# Minibinder design against a rubrerythrin diiron-binding domain protein

A helical surface crowded with charges is awkward to bind. Acidic and basic side chains lie side by side, water already solvates them well, and there is little nonpolar area to bury. That was the problem posed by this site on the rubrerythrin diiron-binding domain-containing protein from unclassified Spirochaetota. All structures and outcomes described here were model predictions, and none was tested by experiment.

Target sequence, possibly one domain of the protein: MDLSKFRIDEVYQFAVAIEQGGFDFYEKLIQASDNTRVKNELKFLRDEEAQHKAFFQGELRKKGQSEAALGPGLDKVLQEEFVRPMEEFYRGAKVGKTAEALRFGIAVEQKTIDFYGDLRKQSQDEAFLKDLDAIIAEEKKHKQKLNIILAY

Starting minibinder, 90 residues: MSDDEKLTAAQIALLAERTDRHLRELVAEFERESPGMSEADADRKFSGIVDAYADNIDWLLDQAAEVGDPRLQRRLEELLAAYRALLASR

The two are predicted to dock like this:
């Protein structure tokens, strides 16, 4: 997706929303799991989502903002690619079905990786890119860890 | 295919630093909370925290082996050993 046509503050807010959605998803998986080892792995992933959210909130604060409104274009992407699929997953009561939940989480992590890859193309700020690359690597790790759990 | 790109040595090092920082923050929080816990509850919580972070370092070590960076591998092995020693100290 070409992010150059959007305001950077709404792009940061979009990232905040994605990370909040990821945090909430892992919270539900934790509550649904009865395996202590799996719970601890999911808590680790949840906590990293919170740190990613805090990073993008920090980028908004550097611009003097606590939040930003999404324009109709980026809001539509958020709704169609993240919010609605998440709501449909929860409505289907599939959170307790570990394999389905893990496959859904892997798909969400891939969409997040793709979005941050597009965001990476729009910046020349070395400090921002260093942190964004760490976040992308952490999201790739999340996808890999979910695949490992799924293989059990 | 590009979605499955392996991590670079720089990314692995950065992730290791972030993992270690997060563990130190959680251990500090645990130390503030543990006086109010039974010994058994405190030991289980501490072990759960440190085990999760040691598992992450072990995963990074596997990634470092794929990259073929012996200096990075040695650093991660030392960090993993430190976490295991921390577990044994309880």

The starting design could not be placed reliably on the target. Each variant was made from, and compared with, the working design, meaning the best one up to that point. Substitutions always refer to the binder.

Variant 1. Next to the starting design, the D3->L variant was predicted to bind the target worse. It exchanged an acid for a hydrophobic side chain in the N-terminal loop. Neither design had a dependable placement, so no contacts could explain the difference, and D3 stayed.

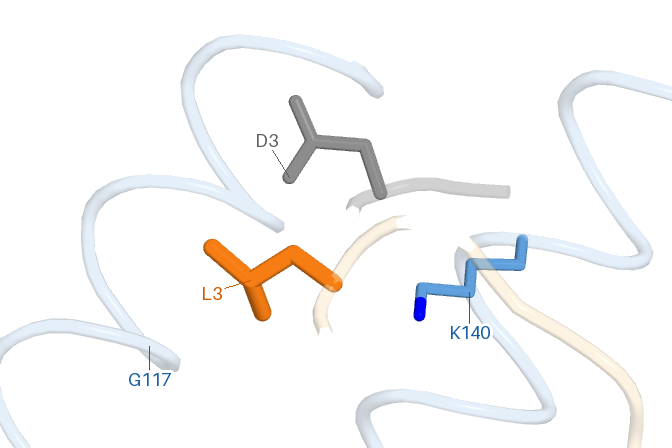
Close-up of D3->L with target G117 and K140, showing the old side chain in gray, the new one in orange and target residues in blue. Dashes in these pictures mark polar contacts in a single prediction; the text counts only contacts that most of the models share.

Variant 2. Introducing N56->E into helix 2 greatly increased the binder's predicted affinity. A defined complex now appeared, in which E56 formed salt bridges with target K141 and K145 and rested against target F44 and K141. Pairing with the lysines probably outweighed the cost of lying near the target's acidic E41 and E48. This became the working design.

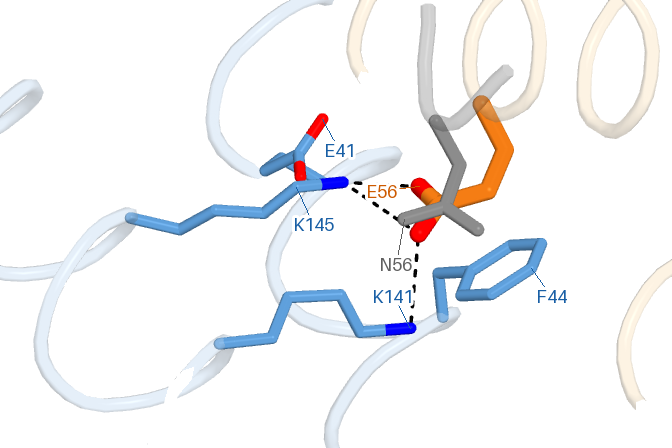
Close-up of N56->E with target E41, F44, K141 and K145.

Variant 3. The variant with D55->E and E56->I lost much of its predicted affinity and had no reliable placement. Binder D55 had made no lasting contact, whereas isoleucine at 56 removed the charge that paired with the target's lysines. That loss was the likelier cause, although the substitutions were not separated. Both were dropped.

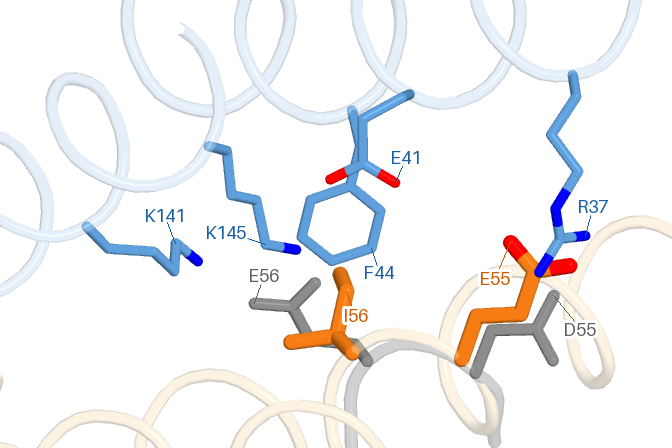
Close-up of D55->E and E56->I with target R37, E41, F44, K141 and K145.

Variant 4. Relative to the working design, L15->V, H22->Y and K45->Q strengthened the modelled association. In helix 1, the smaller V15 lay against target A137, E138 and K141, as leucine had. Y22 still touched target Q51 but lacked the histidine's hydrogen bond, and position 45 in helix 2 made no steady contact either way. Elsewhere, binder L7 gained contact with target K141, and binder E5 lost a salt bridge to target K143. No single substitution could be credited, and all were carried forward.

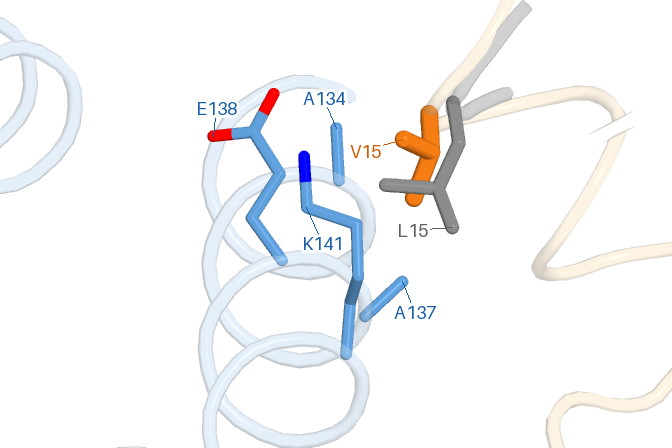
Close-up of L15->V with target A134, A137, E138 and K141.

Variant 5. With L14->P and R21->E, the binder was predicted to bind far worse than the working design. L14 had covered target D133 and A134, and R21 had formed a salt bridge with target D131. Neither replacement held a contact, and the binder sat differently. Proline probably disturbed helix 1, and glutamate would be repelled by the aspartate, so either could have been responsible. Neither was kept.

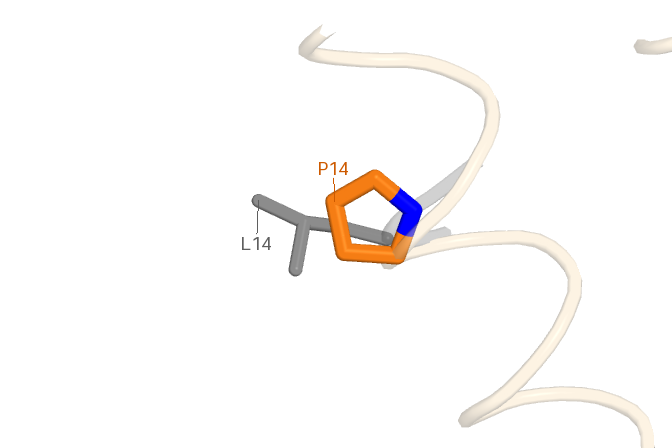
Close-up of L14->P, with no target residue near enough to be drawn.

Variant 6. Introducing L7->I into the N-terminal loop sharply decreased predicted affinity. Leucine had leaned on target K140 and K141, but isoleucine made no lasting contact. The binder shifted, losing the hydrogen bonds from its K6 and Q11 to target K140 and the salt bridge from its R21 to target D131. Since these side chains are isomers, shape seemed to matter more than hydrophobicity, with branching next to the backbone perhaps fitting poorly. L7 stayed.

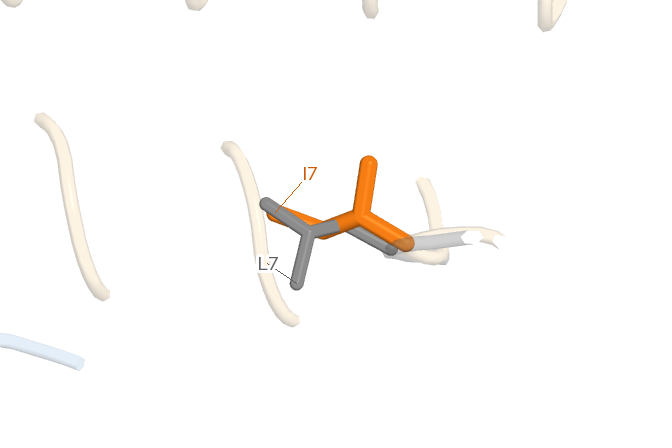
Close-up of L7->I, with no target residue within drawing distance.

Variant 7. The variant with E5->Q and K6->L lost a great deal of computed affinity, and its position on the target became uncertain. E5 had only grazed target K140, Q144 and N147, while K6 had a backbone hydrogen bond with K140. These contacts did not readily explain so large a loss. The pair was discarded.

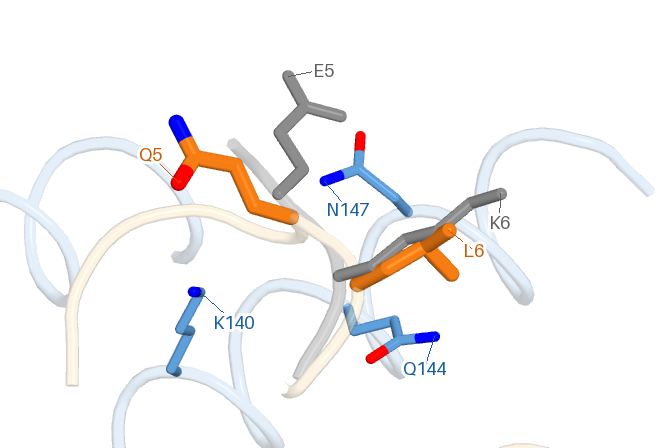
Close-up of E5->Q and K6->L with target K140, Q144 and N147.

Variant 8. Relative to the working design, Q11->E, L14->E and Q63->N greatly weakened the predicted association, leaving no well-defined complex. Q11 had touched target A137 and hydrogen-bonded to target K140, and Q63 in helix 2 had hydrogen-bonded to target Q144. Glutamate at 14 may have been repelled by target D133, where leucine had packed, and the shorter N63 may have lacked reach. The effects could not be separated, and none of the substitutions was kept.

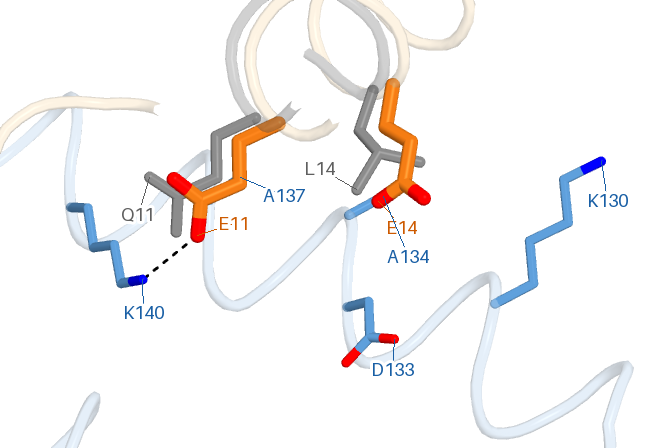
Close-up of Q11->E and L14->E with target K130, D133, A134, A137 and K140.

Variant 9. Next to the working design, the variant with Y22->I and P70->A was predicted to bind better. I22 lay against target Q51 as tyrosine had, so that contact did not need a ring. Position 70 in helix 3 had no steady target contact before or after. Binder L14 gained contact with target K130, while binder R18 lost a salt bridge to target D131. The contacts did not reveal which substitution helped, and both entered the working design.

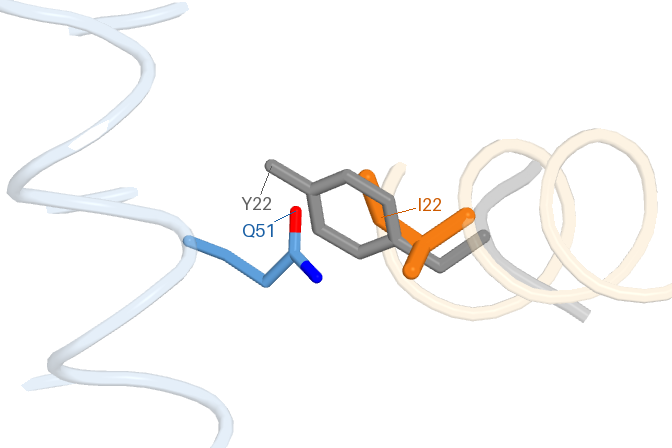
Close-up of Y22->I with target Q51.

Variant 10. Introducing Q11->R and R18->K into helix 1 greatly decreased expected affinity, and no dependable placement remained. R18 had stretched across target A134, I135 and E138, forming a salt bridge with E138. Lysine kept the charge but lacked arginine's broad, flat guanidinium group. At 11, arginine put a positive charge where glutamine had hydrogen-bonded to target K140. Either change might have done the damage, and both were dropped.

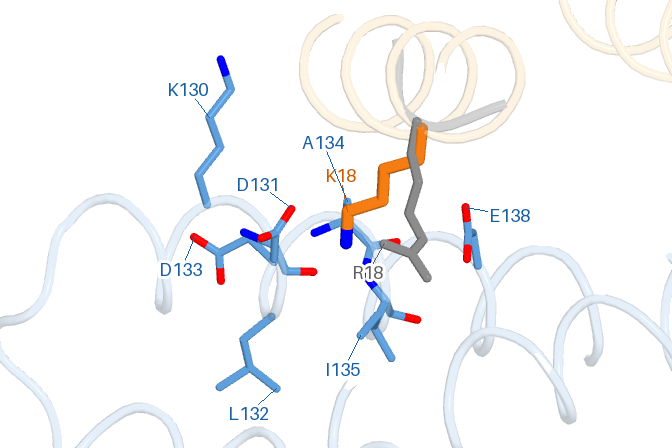
Close-up of R18->K with target residues including D131, A134, I135 and E138.

Variant 11. The Q63->E variant kept about the same predicted affinity. Glutamate hydrogen-bonded to target Q144 as glutamine had, and binder M1 gained contact with that residue too. A hydrogen-bond acceptor of this length apparently sufficed, charged or not. With no clear gain, the working design retained Q63.

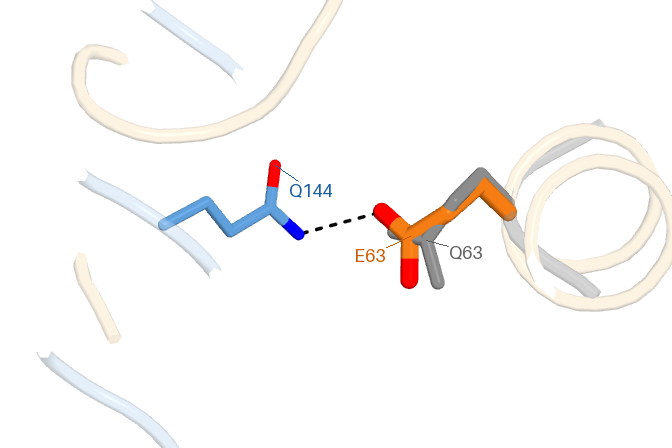
Close-up of Q63->E with target Q144.

Variant 12. With L7->D, R18->K and Q63->R, the binder was predicted to bind far worse than the working design and could not be placed with confidence. Aspartate removed the nonpolar surface that had met target K140 and K141. Lysine again replaced the arginine that paired with target E138, and arginine at 63 offered target Q144 no side-chain acceptor. Each was a plausible cost, but none was isolated or carried forward.

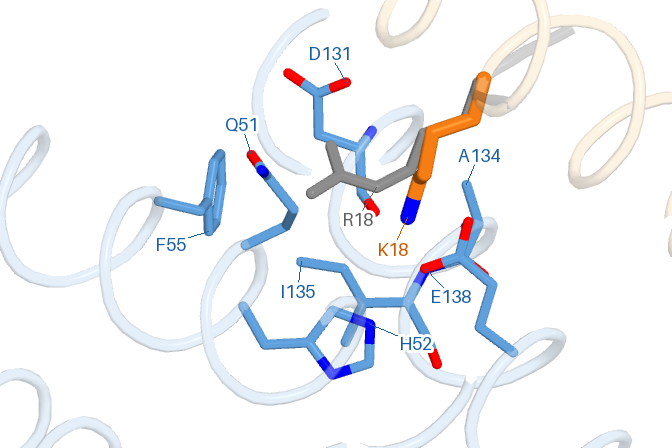
Close-up of R18->K with target Q51, H52, F55, D131, A134, I135 and E138.

Variant 13. Introducing I22->D and A52->I sharply decreased modelled affinity. I22 had rested on target Q51, and A52 in helix 2 had just brushed target F44. The binder now adopted another arrangement, with D22 against target N147 and I52 against target K141 and Q144. Charge at 22 or bulk at 52 may have disfavored the earlier fit. The working design was unchanged.

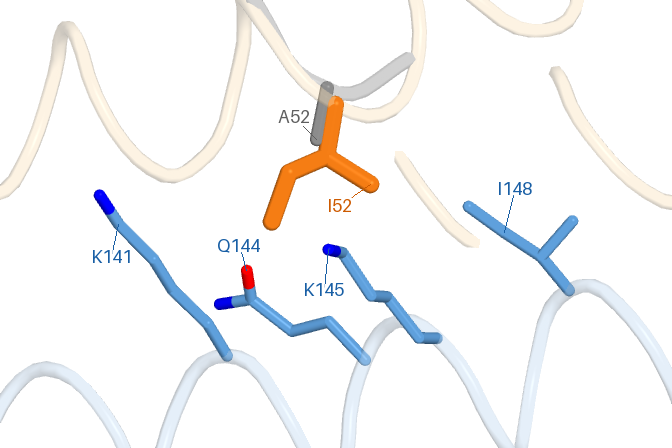
Close-up of A52->I with target K141, Q144, K145 and I148.

Variant 14. The L7->H variant lost much of its predicted affinity. Histidine did not maintain leucine's contact with target K140 and K141, and the binder docked differently. Together with the isoleucine and aspartate variants, this suggested that the hydrocarbon stems of those lysines suited both the shape and the nonpolar character of leucine. L7 was retained.

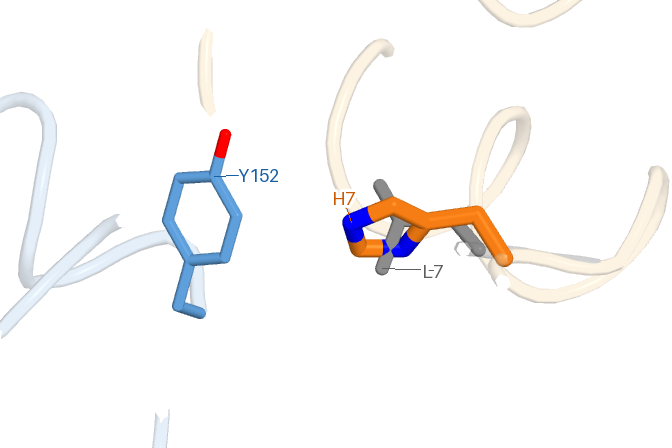
Close-up of L7->H with target Y152.

Variant 15. Relative to the working design, E56->A greatly weakened the computed association. Alanine still touched target F44, but the salt bridges to target K141 and K145 were gone, and binder L7 also lost contact with K141. Removing a like charge near target E48 did not compensate. This lone substitution supported the inference that the carboxylate anchored helix 2, and E56 stayed.

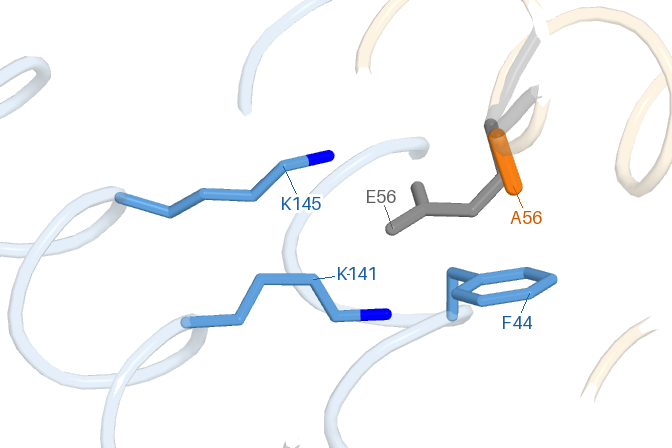
Close-up of E56->A with target F44, K141 and K145.

Variant 16. Next to the working design, the variant with Q11->E, E56->Q and W59->R was predicted to bind far worse. Q56 kept contact with target F44 but could not form salt bridges. W59 had lain across target K141, Q144 and K145, whereas R59 paired with target E41 and sat near the positive K145. E11 gained a salt bridge to target K140, although binder K6 lost its backbone hydrogen bond there. Binder E5, L7 and R18 gained contacts with target Q144, A137 and D131, respectively. These additions apparently could not offset the losses on helix 2, and the variant was set aside.

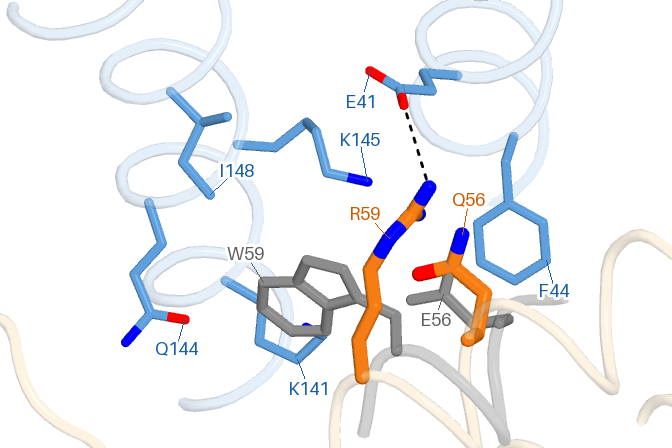
Close-up of E56->Q and W59->R with target E41, F44, K141, Q144, K145 and I148.

Variant 17. The variant with D4->E, I22->E and W59->D lost a large part of its expected affinity and gave no trustworthy complex. D4 in the loop had made no steady contact. The other substitutions put acids in place of hydrophobic side chains that had met target Q51 and the target's K141, Q144 and K145 patch. Losing the tryptophan's broad ring was a plausible cause, though it was never tested alone. None was kept.

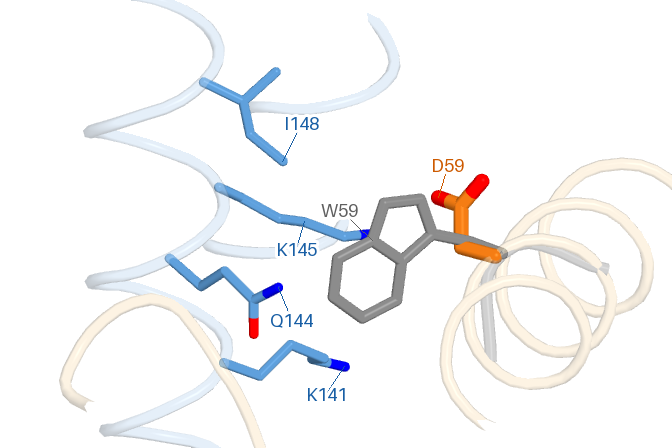
Close-up of W59->D with target K141, Q144, K145 and I148.

The best design overall was variant 9, which was predicted to bind far better than the start and had a confidently modelled interface. Its net substitutions were L15->V, H22->I, K45->Q, N56->E and P70->A.

Final sequence: MSDDEKLTAAQIALVAERTDRILRELVAEFERESPGMSEADADRQFSGIVDAYADEIDWLLDQAAEVGDARLQRRLEELLAAYRALLASR

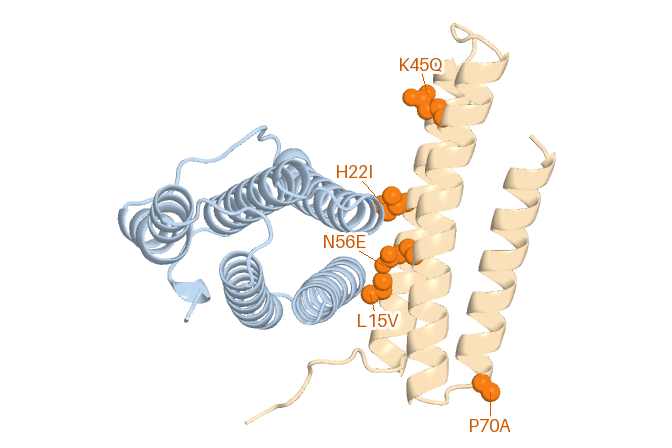
The whole final complex, with the target in pale blue, the binder in pale orange and side chains that differ from the start as orange spheres.

The predictions favored a binder that met the target's lysines with both charge and packing. The clearest preferences, each isolated by single substitutions, were glutamate at binder position 56, pairing with target K141 and K145, and leucine at 7, lying against target K140 and K141. Nearby, binder Y53 met target F44, binder W59 covered target K141, Q144 and K145, and either glutamine or glutamate at 63 hydrogen-bonded to target Q144.

Along helix 1, where the evidence came from combined substitutions and modelled contacts, the favored design had glutamine at 11 for target K140 and aliphatic side chains at 14, 15 and 22, against target A134, A137 and Q51, respectively. Binder E17, R18 and R21 complemented the charges of target K130, E138 and D131.

The predictions argued most directly against removing the charge at binder position 56 or reshaping L7, even conservatively. They also disfavored combinations containing proline at 14, lysine at 18, a larger side chain at 52, acids at 14, 21 or 22, or charged residues at 11 or 59. New salt bridges elsewhere did not make up for losing the contacts of binder E56 and W59.